# Mutating a nanobody against ribosomal protein bL28

The target is large ribosomal subunit protein bL28 from Zymomonas mobilis subsp. mobilis.

Target sequence: MSRICELTGKGRQVGNNVSHANNRTKRTFLPNLQNVTLISDALGKGVTLRVSTHGLRSVEHVGGLDNWLLKTKNEKLSTRALKVKREVAKKLAAA

Starting nanobody, numbered sequentially along the chain: EVQLVESGGGVVQPGRSLRLSCAASGFTFSKSTMHWVRQAPGKGLEWIGNIDKDGSTKYNPSLKSLVTISRDDSTNTLYLQMNSLRAEDTAIYYCAREIFGGGIIYIDGPQESWGKGTLVTVSS

The two are predicted to dock like this:
């Protein structure tokens, strides 16, 4: 059973025996999914999503939600994320 | 310990102006991007705007002409100036700090990213 990331729509893969249990010594009390507000400059709003740690690192790496959405193929987005992407693209095209 | 404390809320008449303050401690305020958000009754979180470490601001397009965000790094204080207030501006107003960059604000977590909020009521 996997939790669902609201950016990608995918659950975290639970490997058979490929677990890396060795990194629990850091600040690992947080679950793999975190509730965050992601700011969209283009839309002027905050989008509250439950997002995997991997998803958050990806957004941070590209400098924000809008950049990440525009880089990511539609088929790799959750339903919620795809709706936001379409709004962002529409807003930027009207500029 | 990180603290964000909003103040300056209250009941105001429509058409008036109000300045909110957010006192910050426990982190390096001068290096942080800070945000204002609000939540009106029965609505989701609306982003008002932000101000980065260099003083550059971005605003929600629907509020752009009505609000101004500023910061005073010598007193670790974030400000929101609101003009021409309307009944729909009634909300709880929160300041928030961006922890990871990229516009990411934790709602829950091991470190507070949000203030407690200050209530603004615009009474007609």
């Amino acid at each position: 059973m996997s939790r669902i990331c609201e950016l990608t729509g995918k659950g975290r893969q639970v490997g058979n025996n490929v677990s890396h249990a060795n990194n629990r010594t850091k600040r690992t009390f947080l679950p793999n999914l975190q509730n965050v507000t992601l700011i969209s400059d283009a839309l002027g709003k905050g989008v509250t999503l439950r997002v995997s740690t991997h998803g958050l690192r990806s957004v941070e790496h590209v400098g924000g939600l809008d950049n990440w959405l525009l880089k990511t193929k539609n088929e790799k987005l959750s339903t919620r994320a795809l709706k936001v992407k379409r709004e962002v693209a529409k807003k930027l095209a009207a500029a | 310990e990180v603290q964000l404390v909003e103040s300056g809320g209250g009941v105001v008449q429509p058409g008036r102006s109000l300045r909110l303050s957010c006192a910050a401690s426990g982190f390096t305020f001068s290096k942080s991007t800070m945000h204002w958000v609000r939540q009106a009754p029965g609505k989701g979180l609306e982003w008002i705007g932000n101000i980065d470490k260099d003083g550059s601001t971005k605003y929600n397009p629907s509020l752009k002409s009505l609000v101004t965000i500023s910061r005073d790094d010598s007193t670790n204080t974030l400000y929101l100036q609101m003009n021409s207030l309307r009944a729909e501006d009634t909300a709880i107003y929160y300041c928030a700090r961006e922890i990871f960059g990229g516009g990411i604000i934790y709602i829950d977590g091991p470190q507070e990213s949000w203030g407690k909020g200050t209530l603004v009521t615009v009474s007609s």

Nothing here is measured at the bench: all structures and effects on binding are computed predictions.

## 1. G102E

The first mutant puts glutamate in the binder's CDR3, where G102 grazes target V59, G63, G64 and L65. If you make G102E, predicted binding goes down. No reliable complex emerges, but a long, charged side chain may not fit so close to the target.

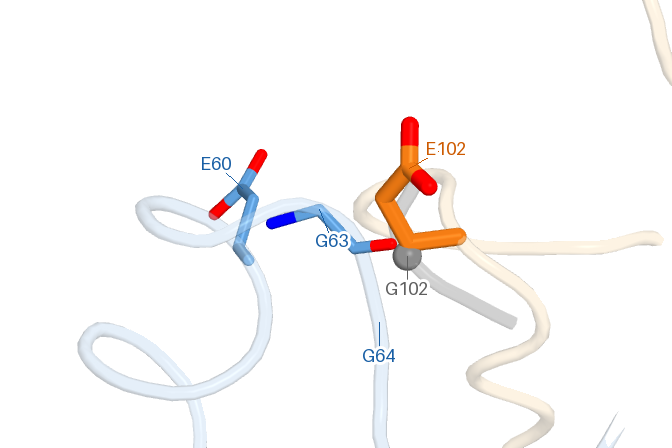
G102E, with the old residue gray, the new one orange and target E60, G63 and G64 blue. These views use one predicted model apiece and draw its polar contacts as dashes; some don't hold up in repeat predictions, and the text doesn't count them.

## 2. I104P

Binder I104 nestles among target V36, L38, L56, V59 and E60, a mostly hydrophobic patch between strand and helix. The binder with I104P is predicted to underperform the running best. Its placement is uncertain; proline probably cannot fill the patch as isoleucine does.

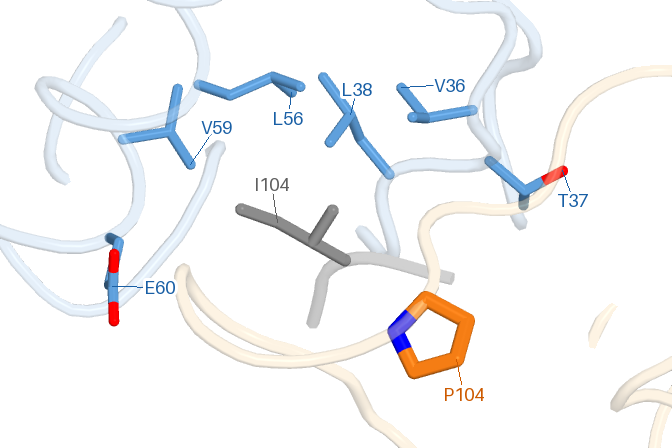
I104P overlaid on the earlier complex, with target V36, L38, L56 and V59.

## 3. H35I

In CDR1, binder H35 rests against target I39. Expected effect on affinity, H35I: detrimental. The mutant has no dependable contacts to explain why a hydrophobic replacement fares poorly beside a hydrophobic partner.

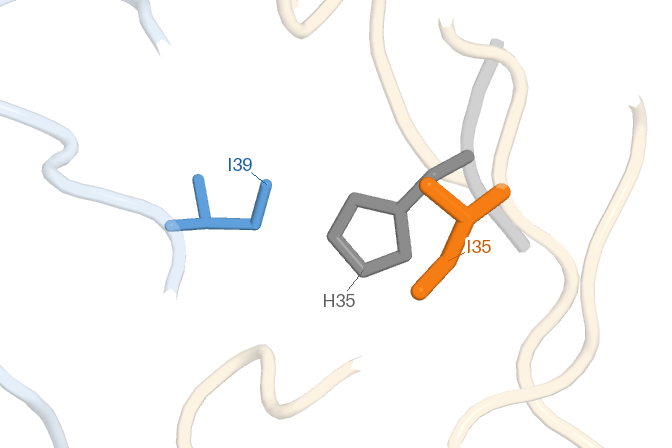
H35I beside target I39.

## 4. G102S

Serine is a small addition where binder G102 skims the target's V59 and the loop from G63 to L65. With G102S, modelled binding drops. The docking is unresolved, but this spot may need glycine's tiny size or backbone freedom.

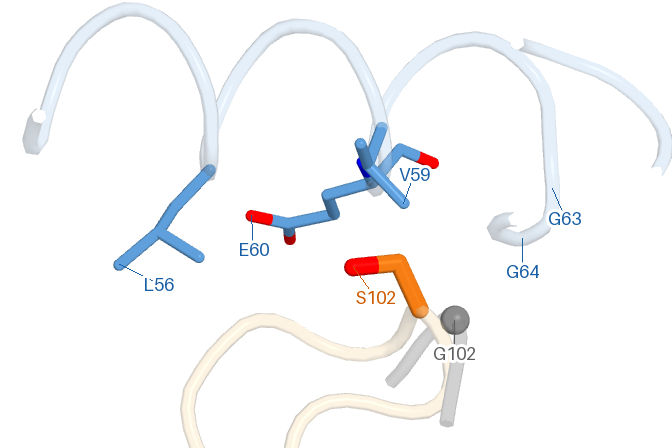
G102S near target V59, E60, G63 and G64.

## 5. G109D

Binder G109, in CDR3, makes no lasting contact with the target. The G109D mutant falls short of the running best in predicted affinity. No clear binding mode appears, and contacts offer no explanation; glycine may help the loop bend.

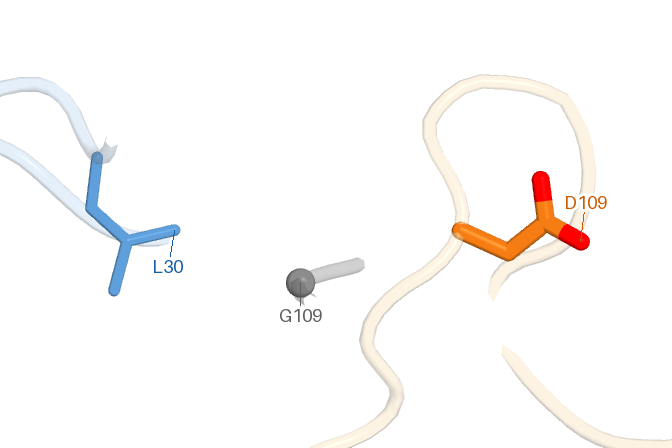
G109D overlaid on the earlier complex, with target L30.

## 6. Y106H

Binder Y106 hydrogen-bonds to target Q34 and lies against Q34, V36 and L56. Effect on affinity, Y106H: essentially none expected, so tyrosine stays. Histidine keeps the hydrogen bond and the V36 contact, while binder F100 picks up target L56. A smaller aromatic ring apparently suffices, perhaps with that help.

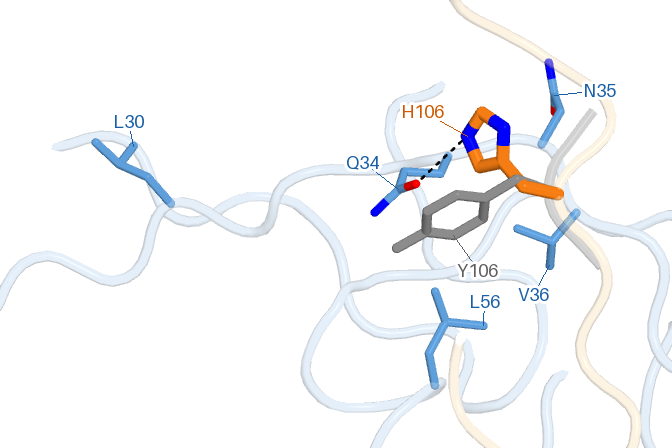
Y106H with target Q34, V36 and L56.

## 7. H35P

Proline now replaces the binder histidine that leans on target I39. If you make H35P, computed binding weakens. The complex is poorly defined. Proline removes both the imidazole ring and a backbone NH, which could unsettle the nanobody's local structure.

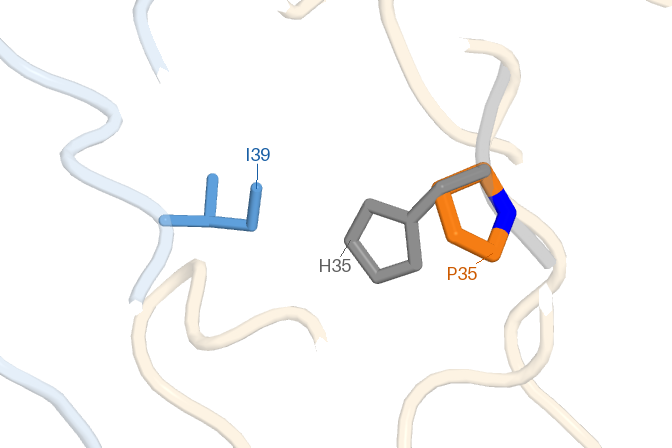
H35P superimposed on the earlier complex, beside target I39.

## 8. I104Y

This mutation offers a larger side chain to the target patch around V36, L38 and V59, where binder I104 sits. The binder with I104Y is expected to underperform the running best. It cannot be placed reliably; a rigid ring with a polar tip may be a poor fit here.

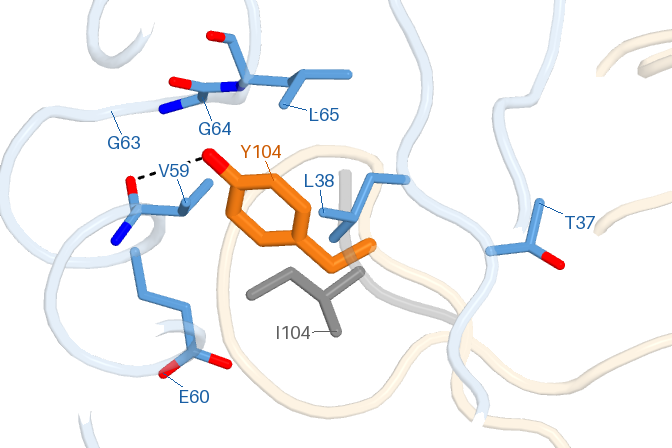
I104Y with target L38, V59, E60 and L65.

## 9. I105S

Binder I105 forms a backbone-to-backbone hydrogen bond with target T37, and its side chain covers I39. Predicted effect on affinity, I105S: detrimental. The new contacts are uncertain, but serine is probably too small and polar to shield I39.

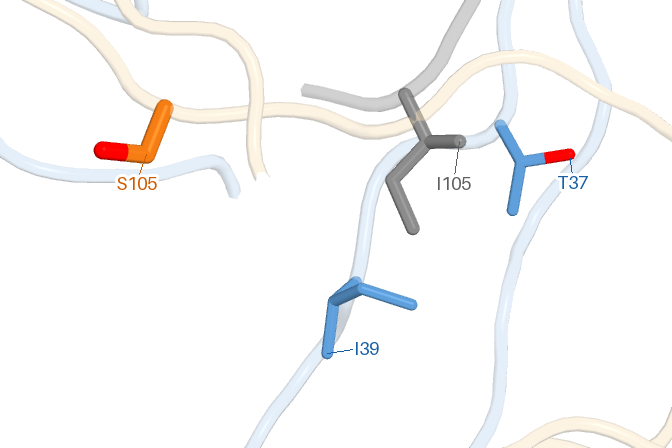
I105S overlaid on the earlier complex, with target T37 and I39.

## 10. K58N

In CDR2, binder K58 lies against target D41 and forms a salt bridge with it. Make K58N, and predicted binding goes down. No trustworthy arrangement results, plausibly because short, neutral asparagine cannot replace the charge pair.

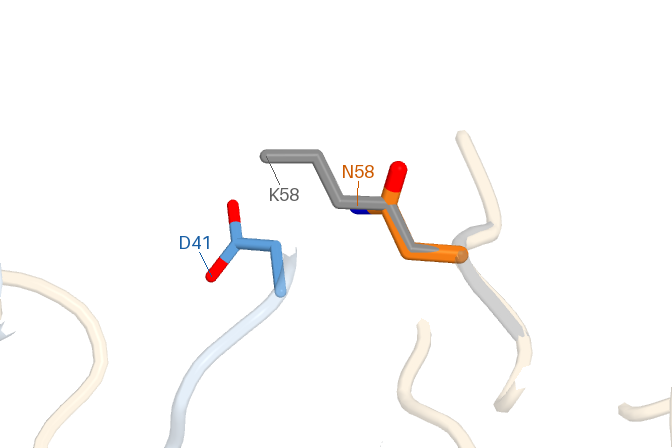
K58N superimposed on the earlier complex, near target D41.

## 11. I105R

Arginine brings length and charge to the spot where binder I105 meets target T37 and I39. The I105R mutant trails the running best in computed affinity. Its position on the target is unclear, though a charged group is likely a poor partner for I39.

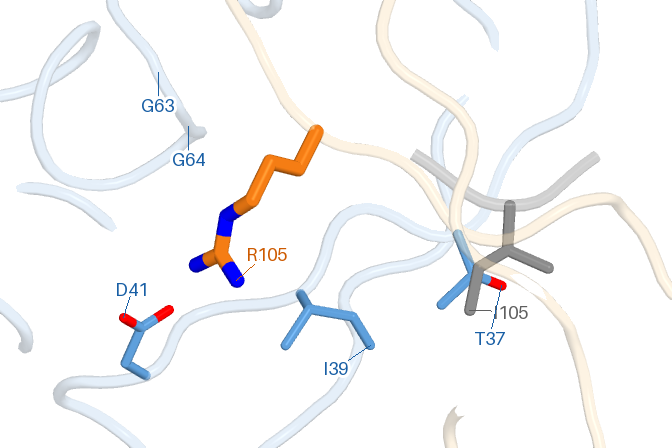
I105R overlaid on the earlier complex, with target T37, I39 and D41.

## 12. G102D

Aspartate goes in where binder G102 brushes target V59 and the following loop. Modelled effect on affinity, G102D: detrimental. Again there is no convincing complex. With glutamate, serine and aspartate all losing, the problem may be giving up glycine, rather than charge alone.

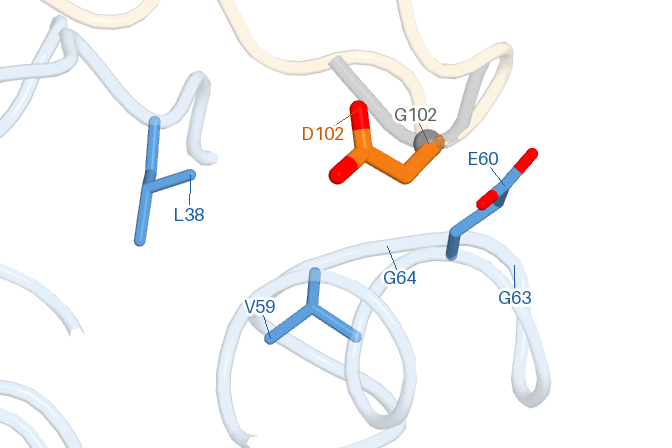
G102D overlaid on the earlier complex, with target V59, E60, G63 and G64.

## 13. I105L

Binder I105, bonded to target T37 and resting on I39, is swapped for its isomer. If you make I105L, predicted binding goes up sharply, and this mutant becomes the running best.

Leucine keeps both interactions, while binder I107 loses touch with target T48. Those contacts do not explain so large a gain. Moving the branch away from the backbone may let an equally hydrophobic side chain settle more comfortably on I39.

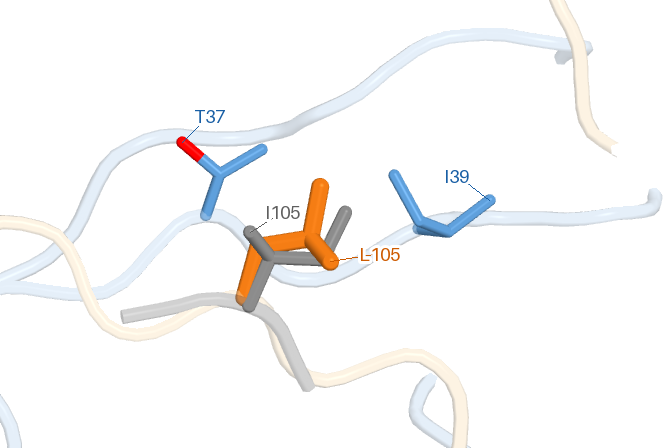
I105L with target T37 and I39.

## 14. Q111F

Binder Q111, in CDR3, has no consistent partner on the target. The binder with Q111F is predicted to outbind the running best, so the mutation is carried forward alongside I105L. Phenylalanine finds no regular partner either, suggesting an indirect benefit, perhaps through the loop's shape.

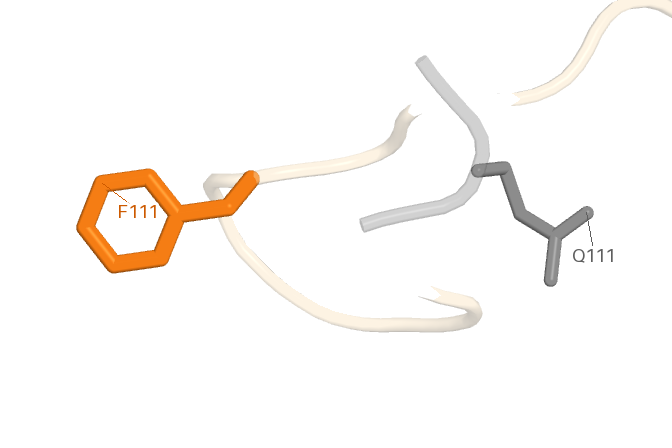
Q111F, with the previous binder overlaid on the new complex and no target residue near enough to draw.

## 15. Y106I

In the running best, binder Y106 lies across target Q34, V36 and L56. Expected effect on affinity, Y106I: strongly detrimental. The mutant lacks a well-defined binding mode. Since histidine was tolerated earlier, a flat ring may matter more here than hydrophobicity alone.

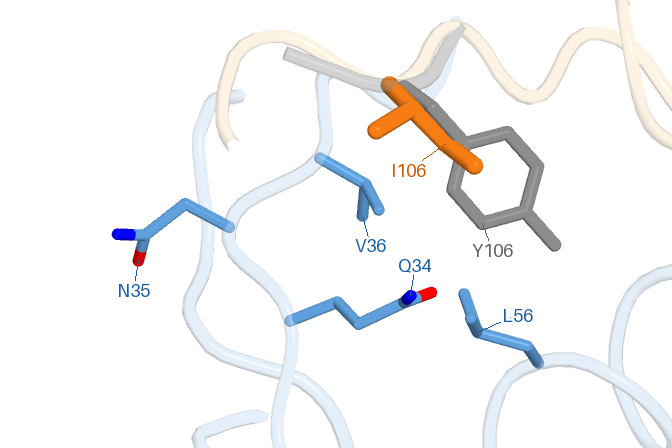
Y106I with target Q34, N35, V36 and L56.

## 16. H35W

Binder H35 now only grazes target I39, and tryptophan has a longer reach. With H35W, predicted binding falls steeply.

Tryptophan does press against I39. Binder W47 also gains a hydrogen bond to the target's S40 backbone, and binder F100 reaches L56 and E60. However, binder L45, N60 and Y106 lose their packing against target G46, G44 and L56, respectively. Histidine may support an interface geometry that its replacements disturb.

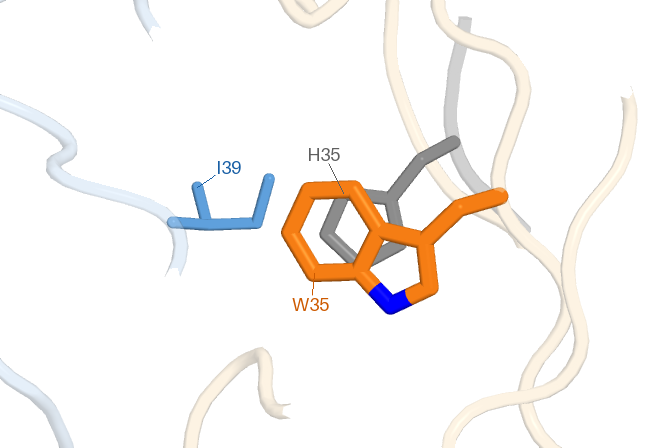
H35W beside target I39.

## 17. Y106K

Lysine replaces the binder ring that covers target Q34, V36 and L56. The binder with Y106K is predicted to underperform the running best by a wide margin.

Lysine only brushes Q34 and N35. Binder F100 and L105 gain packing against target L56 and T37, while binder L45 and I107 lose theirs against G46 and N35. A flexible, charged chain seems a poor substitute for an aromatic face.

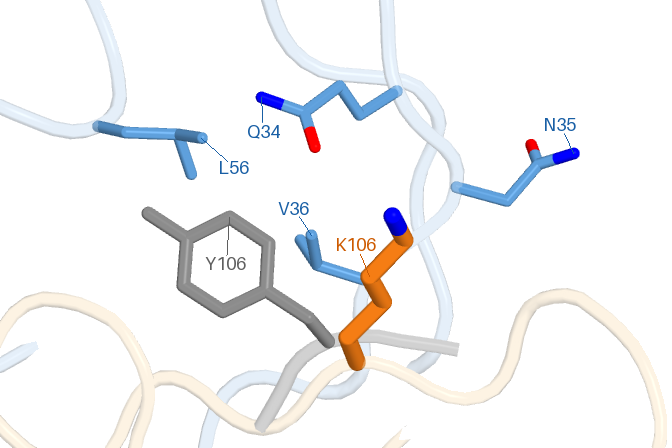
Y106K with target Q34, N35, V36 and L56.

## 18. I104Y

This mutation returns with L105 and F111 in place, and with binder I104 still seated among target V36, L38, L56, V59 and E60. Computed effect on affinity, I104Y: strongly detrimental. The docking is again uncertain, consistent with a patch that suits a compact aliphatic group in either background.

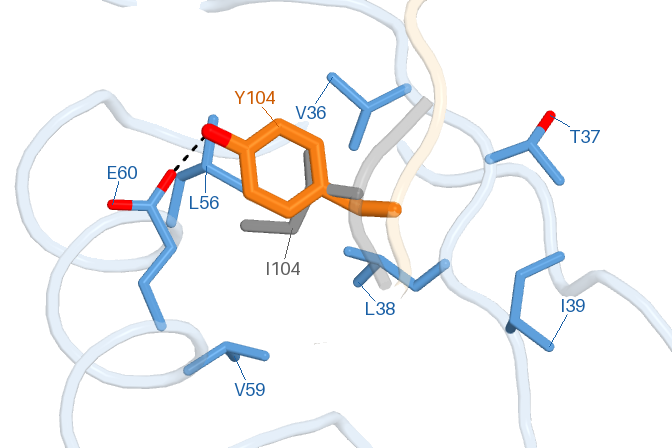
I104Y with target V36, L38, L56, V59 and E60.

## 19. D108G

Binder D108, in CDR3, makes only glancing contact with target N35. If you make D108G, predicted binding goes up, and the mutation is kept. Glycine has no persistent target contact, so the cause is unclear; removing a charge or freeing the backbone may help the neighboring residues settle.

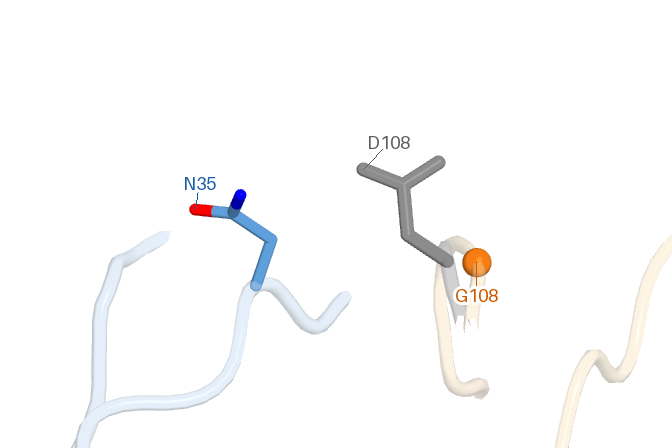
D108G near target N35.

## What this target wants

The best design combines I105L, Q111F and D108G. It is predicted to bind far better than the starting nanobody, in a confidently modelled complex.

Final sequence: EVQLVESGGGVVQPGRSLRLSCAASGFTFSKSTMHWVRQAPGKGLEWIGNIDKDGSTKYNPSLKSLVTISRDDSTNTLYLQMNSLRAEDTAIYYCAREIFGGGILYIGGPFESWGKGTLVTVSS

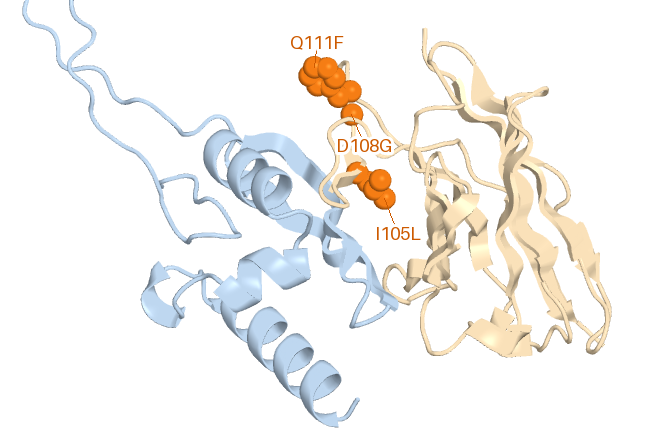
The whole final complex, with the target pale blue, the binder pale orange and side chains that differ from the start as orange spheres.

The predictions favor a CDR3 that runs along a target strand, with binder G103, L105 and I107 making backbone hydrogen bonds to target I39, T37 and N35. Along this stretch they favor isoleucine at 104 for the hydrophobic patch and leucine at 105 over target I39. Position 106 appears to need an aromatic ring; the final tyrosine covers target Q34, V36 and L56 and hydrogen-bonds to E60.

Outside CDR3, they favor a positive binder K58 opposite target D41. The framework contributes too, though it was never varied: L45 meets target T37 and G46, W47 covers I39, D41, G44 and K45, N60 bonds to G44, and W114 rests on T37.

The predictions argue against replacing binder G102, G109 or H35, putting proline or tyrosine at 104, or making 105 polar or charged. They favor glycine at 108 and phenylalanine at 111, even though neither holds the target directly.